# Mutational analysis of a nanobody designed against a bacterial toxin

The target is the cytotoxic translational repressor of a bacterial toxin-antitoxin stability system.

Target sequence: MNWTIKITNKAAKQVDKLPKSAKATLLLLLRDIERNGPSTSGSWKNYGKLKGMIGDKRHCHLMKGKPTYVCCWEVIDKQVKLIEVYYVGTHEKAPY

Starting nanobody, numbered sequentially along the chain: QVQLQESGGGLVQPGGSLRLSCAASGRLFRIFSMSWFRQAPGKEREFVAVAFYNSGSTFYADSVQGRFTVSRDDAKNTVYLQMNSLKPEDTAVYYCAILGPEENGPLKFYWGQGTQVTVSA

Predicted complex (target, then binder):
């Protein structure tokens, strides 16, 4: 029923560097993904699939502003309901 | 396995105060946050407050900002929620949650059993 969320070591360290409002948004995003899965269209600002990349990679904005903060994840396996967060940080340095 | 035990709920009049406690036991590889959620009858569980582990910063839902304070006692692995100026709208089951990965494992929300808070004249 619930989705499994993994996080890379790099992304975990990036979480520590987020502004508190972006951390709070991330907390709520992860709760929503755990319950409802990674396809949360309409619920999260600038949610989208990252085109032109290998694998099913998605992102959303955690915080607008200068800088804008984003979370990136990959849907690893829909049958076992597994995703991996691989980037949390500024839009400028996002790997896309 | 990580276990969470909430306490401190009860019946209180509007304007009153309660202090909730949540004691964590067991091992997590890393704790990102300790937070409070609540669920009123017929509604979905909603965010109340969070204390982030490494930064020590806190964040609150708009509906409780200025009335509720989250704090930690790291020596006891306990998080608190001081609730002041309580309103009937605060009536709910309050849940403690920890977000963190198991060693080489997933990020997971660990939940307590909940404690009932009732604000009624």
């Amino acid at each position: 029923m619930n989705w499994t969320i993994k996080i890379t070591n790099k992304a975990a360290k990036q979480v520590d560097k987020l502004p508190k409002s972006a951390k709070a948004t991330l907390l709520l995003l992860l709760r929503d993904i755990e319950r409802n899965g990674p396809s949360t269209s309409g619920s999260w600002k600038n949610y989208g699939k990252l085109k032109g990349m290998i694998g099913d990679k998605r992102h959303c904005h955690l915080m607008k502003g200068k800088p804008t903060y984003v979370c990136c994840w990959e849907v690893i396996d829909k049958q076992v309901k597994l995703i991996e967060v691989y980037y949390v940080g500024t839009h400028e340095k996002a790997p896309y | 396995q990580v276990q969470l035990q909430e306490s401190g709920g009860g019946l209180v009049q509007p304007g009153g105060s309660l202090r909730l406690s949540c004691a964590a036991s067991g091992r997590l590889f890393r704790i990102f946050s300790m937070s409070w959620f609540r669920q009123a009858p017929g509604k979905e569980r909603e965010f109340v407050a969070v204390a982030f582990y490494n930064s020590g910063s806190t964040f609150y839902a708009d509906s409780v900002q200025g009335r509720f304070t989250v704090s930690r006692d790291d020596a006891k692995n306990t998080v608190y929620l001081q609730m002041n100026s309580l309103k009937p709208e605060d009536t709910a089951v309050y849940y403690c949650a920890i977000l963190g990965p198991e060693e080489n494992g997933p990020l997971k929300f660990y939940w307590g059993q909940g404690t009932q808070v009732t604000v009624s004249a």

All structures and binding effects described here are computed predictions, and none comes from experiment.

## F52L+S57M

F52L+S57M is predicted to bind far worse than the starting design, which remains the incumbent. In the binder's CDR2, F52 lies against target K23 and A24, and S57 against target K20. The variant cannot be placed reliably on the target. Losing the aromatic ring may matter, but the two mutations cannot be separated.

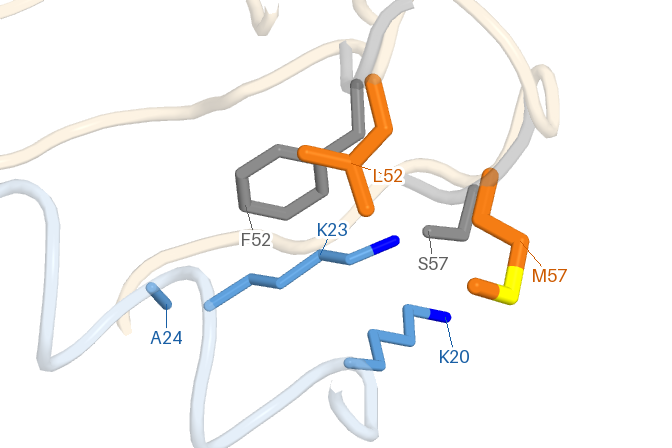
F52L+S57M near target K20, K23 and A24, with old side chains in gray, new ones in orange and target residues in blue. The close-ups each come from a single predicted structure, whose polar contacts are dashed; the text follows the consensus of the predictions, so the two can differ.

## F32L+P106S

This pair is expected to reduce affinity and is set aside. In CDR1, F32 contacts target A12, whereas leucine finds no stable partner. In CDR3, P106 rests against target T4, while serine only grazes T4, I5 and K6. A new backbone hydrogen bond from binder G105 to target I7 apparently does not offset the lost packing.

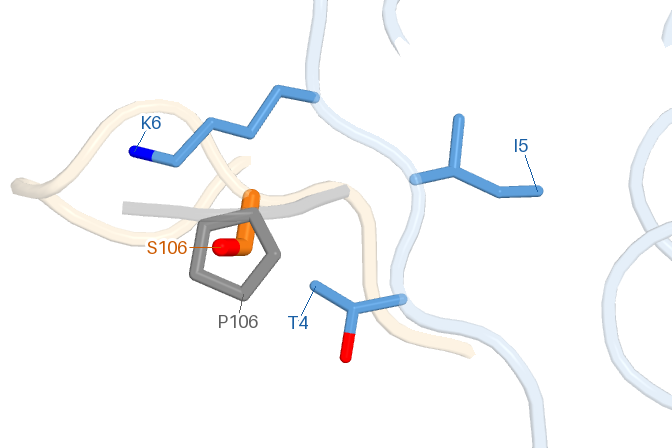
P106S beside target T4, I5 and K6.

## F32L+P106W

F32L+P106W is predicted to be strongly deleterious. Binder L32 again lacks a lasting contact. Tryptophan keeps proline's contact with target T4 and adds L82, but framework F37 loses target L28. Only position 106 differs from the previous variant, so tryptophan appears less suitable than serine here, perhaps because its bulk disturbs the fit elsewhere.

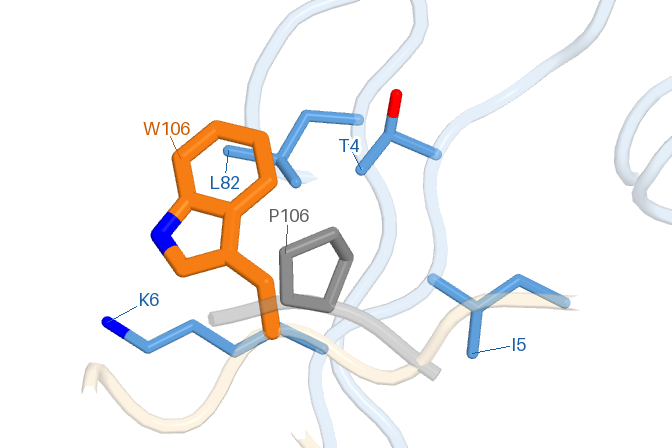
P106W with target T4, I5, K6 and L82.

## F52V+P106V

Much worse binding is predicted for F52V+P106V. Binder V52 meets target K20 and K23 but not A24, which V50 now covers, and V106 adds target K6 to the T4 contact. Binder R30 gains a salt bridge to target D16, and F32 reaches V15. However, binder N54 stops packing against target D16 and S55 loses its hydrogen bond to K23, suggesting that CDR2 sits less well.

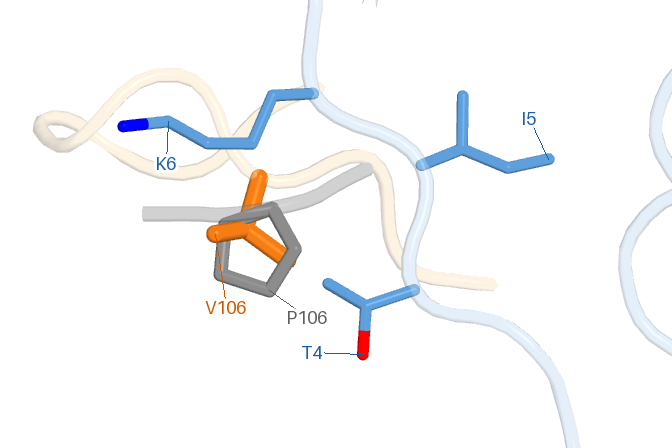
P106V alongside target T4, I5 and K6.

## V50I+L99V+K108L

These three mutations are predicted to impair binding severely. In the incumbent, V50 (CDR2) and L99 (CDR3) both contact target L27, while K108 (CDR3) brushes target E34. The variant has no dependable binding mode. Reshaping two side chains around one target leucine may spoil a close fit, although loss of the lysine's charge could also contribute.

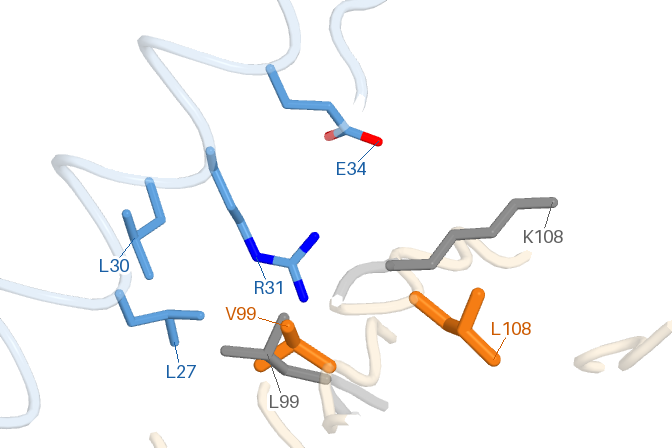
L99V and K108L with target L27, L30, R31 and E34.

## S33I+F59M+F109L

S33I+F59M+F109L is expected to reduce affinity sharply. S33 (CDR1) only skims target L27, but F59 (CDR2) covers target K20, S21 and A24. F109 (CDR3) spans target L27, L30, R31 and E34, and its backbone hydrogen-bonds to E34. The variant's placement is uncertain, plausibly because two broad aromatic contacts are replaced at once.

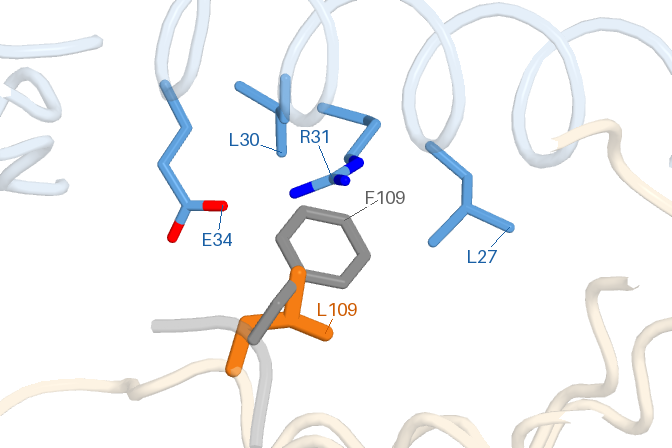
F109L near target L27, L30, R31 and E34, with the variant superimposed on the earlier design's pose.

## S33G+N54R

S33G+N54R is predicted to bind better and becomes the incumbent. In CDR2, arginine replaces the hydrogen bond from N54 to target D16 with a salt bridge and still lies against that residue. Glycine gives up the faint contact of S33 with target L27.

Binder I31 and F32 now reach target V15, and F32 also gains L26 while leaving A12. Framework F47 loses target L27. Both charge pairing and a resettled CDR1 could explain the gain, so neither mutation can take sole credit.

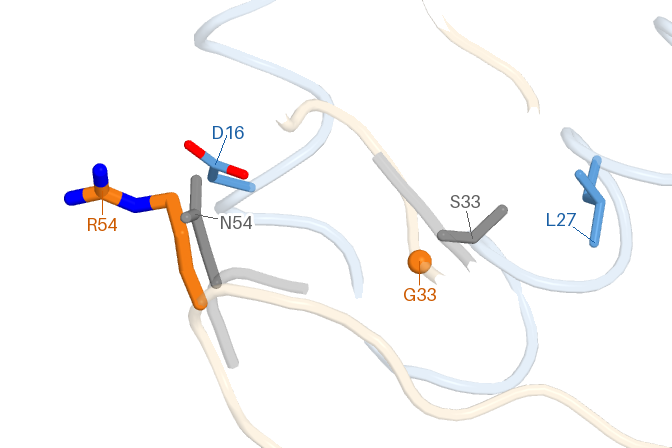
N54R and S33G with target D16 and L27.

## F52I+F109L

Against the new incumbent, F52I+F109L is predicted to be highly deleterious. Binder F52 covers target K20, K23 and A24, and F109 covers target L27, L30, R31 and E34. With both replaced, no convincing complex emerges. Aliphatic side chains preserve hydrophobicity but probably cannot reproduce the flat surfaces that these rings offer the target helix.

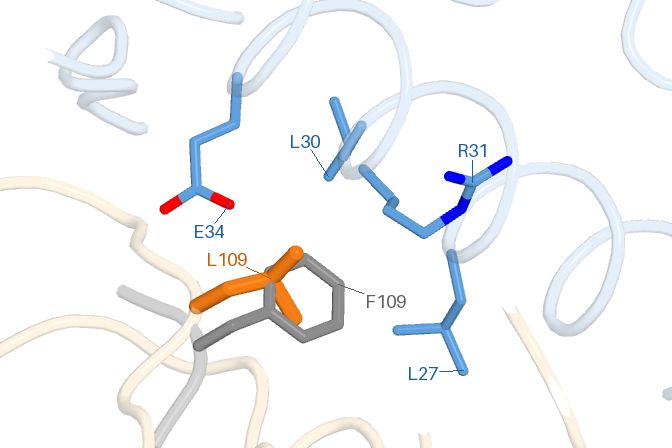
F109L beside target L27, L30, R31 and E34.

## F52L+L107S+F109L

This combination is predicted to bind far worse. Besides removing the same two rings, it replaces CDR3 L107, which contacts target I5 and I7 and forms a backbone-to-backbone hydrogen bond with I5. Serine could keep that bond but offers little hydrophobic surface. The binding mode is again unresolved, so the individual losses cannot be traced.

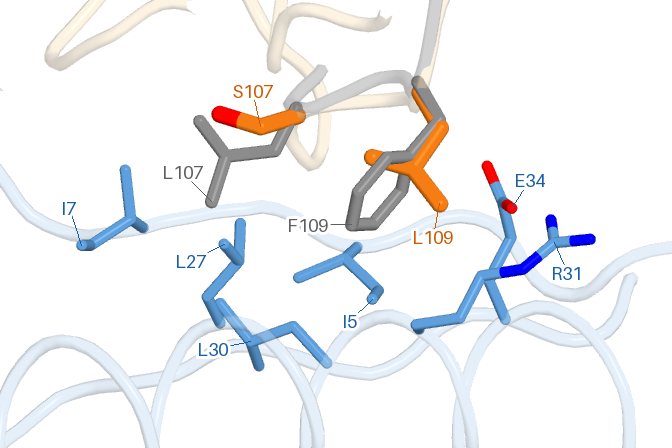
F109L and L107S with target I5, I7, L27, L30, R31 and E34, the variant overlaid on the earlier design's pose.

## F32L+F109I

F32L+F109I is predicted to impair binding and is not retained. The nanobody adopts a different pose. Position 32 leaves target V15, L26, L27 and L30 for W44, and position 109 leaves target L27, L30, R31 and E34 for A24 and T25. The two phenylalanines may together hold the incumbent in its orientation.

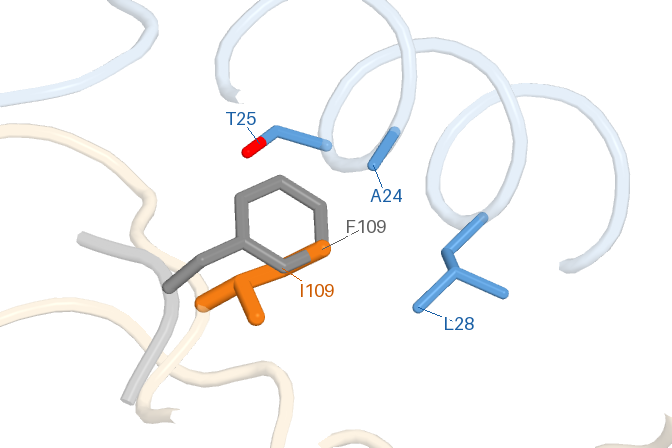
F109I with target A24, T25 and L28, the old binder superimposed on the new pose.

## I31V+S55R+P106N

I31V+S55R+P106N is expected to enhance affinity and is carried forward as the incumbent. In CDR1, the shorter V31 keeps the contact with target V15, and F29 gains target I7. R55 trades serine's hydrogen bond to target K23 for slight contact with D16 and K17. N106 only grazes target T4, I5, K6 and L82, where proline rested against T4. Binder L99 also draws away from target L27 and L30.

The new hydrophobic contact of F29 may help, but the contacts do not clearly explain the gain or assign it to one mutation.

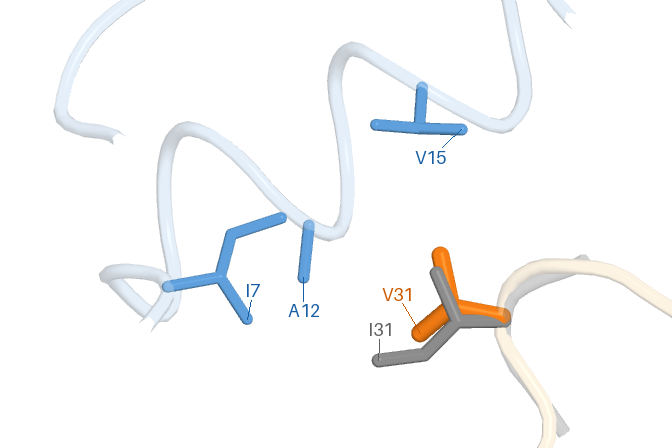
I31V with target I7, A12 and V15.

## R30Y+L99F+P101L

A large reduction in affinity is expected for R30Y+L99F+P101L. Binder R30 and P101 have no persistent contacts, and L99 only brushes target I5 and L30. Each replacement engages more: Y30 packs against and hydrogen-bonds to target D16, F99 meets target L27 and L30, and L101 meets target I7.

The pose shifts, however. Binder F32 gains target A12 and D16, and F37 gains L27, but F29, V31 and F32 lose target I7, V15 and K23, respectively. The added contacts seem to displace more useful ones.

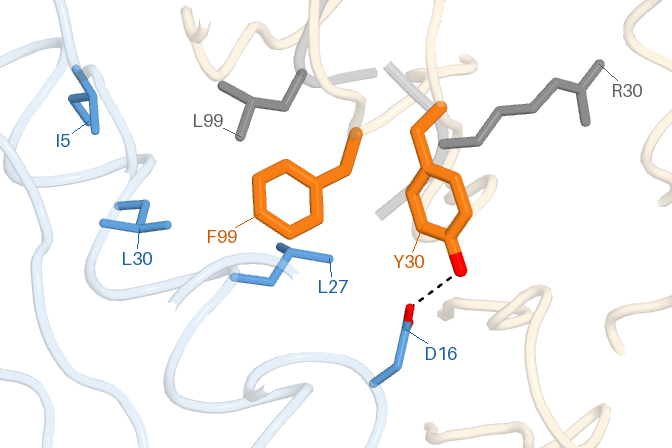
L99F and R30Y with target I5, D16, L27 and L30.

## L99I+L107M

Although chemically conservative, L99I+L107M is predicted to bind much worse. Binder M107 preserves leucine's backbone hydrogen bond to target I5 and its contacts with I5 and I7. I99 engages target L27 in place of light contacts with I5 and L30. Binder F29 loses target I7, which may contribute, but the contacts explain little of so large an effect.

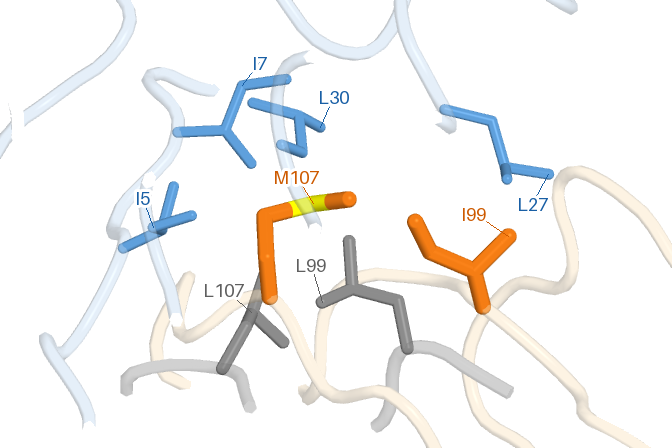
L107M and L99I with target I5, I7, L27 and L30.

## R30Y+S57E+F109I

R30Y+S57E+F109I is predicted to impair binding greatly. Binder Y30 only skims target D16. E57 lies more closely against target K20 than serine does and forms a salt bridge with K23. Of phenylalanine's four target partners, I109 retains only R31, and the backbone hydrogen bond to E34 disappears.

As the pose shifts, binder L99 gains target L27, while F29, V31 and F59 lose target I7, V15 and K20, respectively. One salt bridge apparently cannot repay this much lost packing.

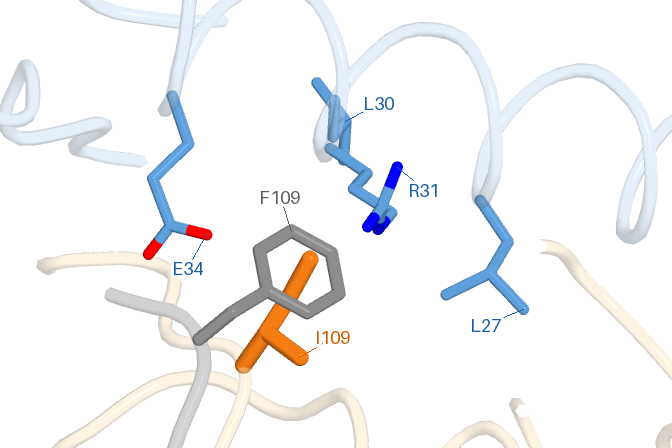
F109I beside target L27, L30, R31 and E34.

## L99R+E102A

The prediction for L99R+E102A is strongly deleterious. Both CDR3 residues make only marginal contacts in the incumbent, L99 with target I5 and L30 and E102 with target T4, yet the variant has no reliable placement. Arginine would bring a charge into hydrophobic surroundings, a likely cost, although E102A is not tested alone.

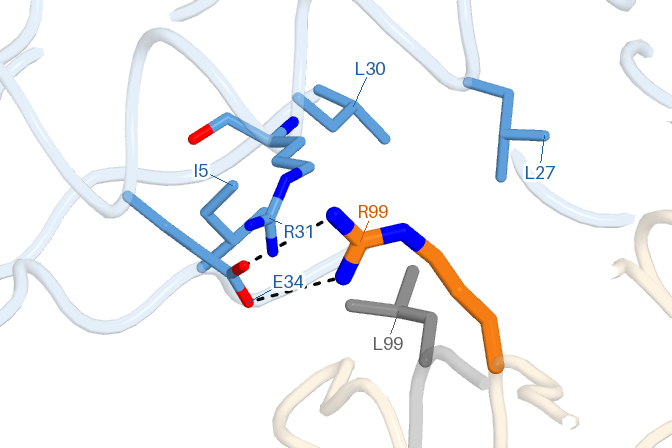
L99R with target I5, L27, L30, R31 and E34.

## R55T+L99F

R55T+L99F is predicted to bind far worse, leaving the incumbent unchanged. Binder T55 grazes target D16 and K23 instead of D16 and K17, and F99 again contacts target L27 and L30. Binder F32, F37 and P101 gain target A12, L27 and I7, respectively, while F29, V31 and F32 lose I7, V15 and K23. The same losses occur in the other L99F variant, suggesting that the larger side chain pushes CDR1 out of position.

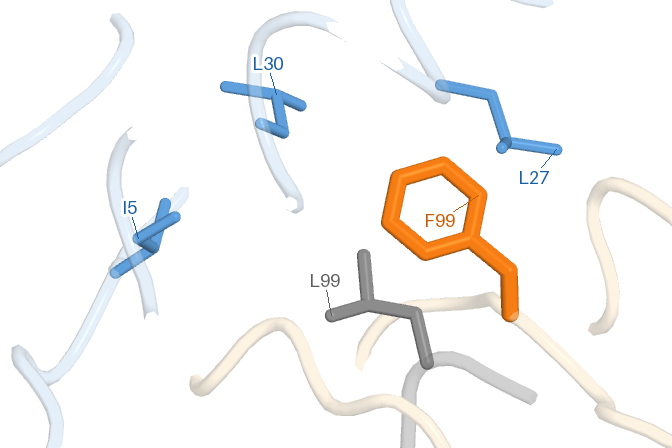
L99F with target I5, L27 and L30.

## The final design

The best design combines S33G+N54R with I31V+S55R+P106N. It is predicted to bind far better than the starting nanobody, and its interface is modelled with confidence.

Final sequence: QVQLQESGGGLVQPGGSLRLSCAASGRLFRVFGMSWFRQAPGKEREFVAVAFYRRGSTFYADSVQGRFTVSRDDAKNTVYLQMNSLKPEDTAVYYCAILGPEENGNLKFYWGQGTQVTVSA

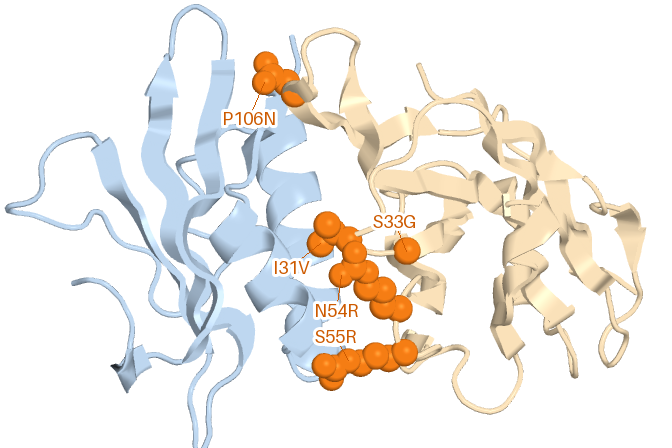
The final complex, with the target in pale blue, the binder in pale orange and side chains that differ from the start as orange spheres.

## What the predictions favor

The predictions favor aromatic coverage of the target's helical surface. Binder F32 covers target V15, K23, L26, L27 and L30, F52 and F59 share the stretch from K20 to A24, and F109 spans L27, L30, R31 and E34. Every variant replacing one of these rings is predicted to bind worse, although each also carries other mutations. Framework F37 and F47 add contacts with target L28, and W111 with target R31.

Along the target strand, the modelled interface uses a hydrophobic residue at binder 107, paired through its backbone with target I5. Binder F29 meets target I7, and V31 meets nearby helical V15. Arginines at 54 and 55 near target D16, glycine at 33 and asparagine at 106 accompany the predicted gains, though none is isolated.

Leucine is favored at binder 99, where smaller, β-branched, aromatic and charged replacements all occur in variants predicted to bind much worse. The predictions also argue against tryptophan at 106, and against added contacts or salt bridges that come at the expense of CDR1 packing against target I7 and V15.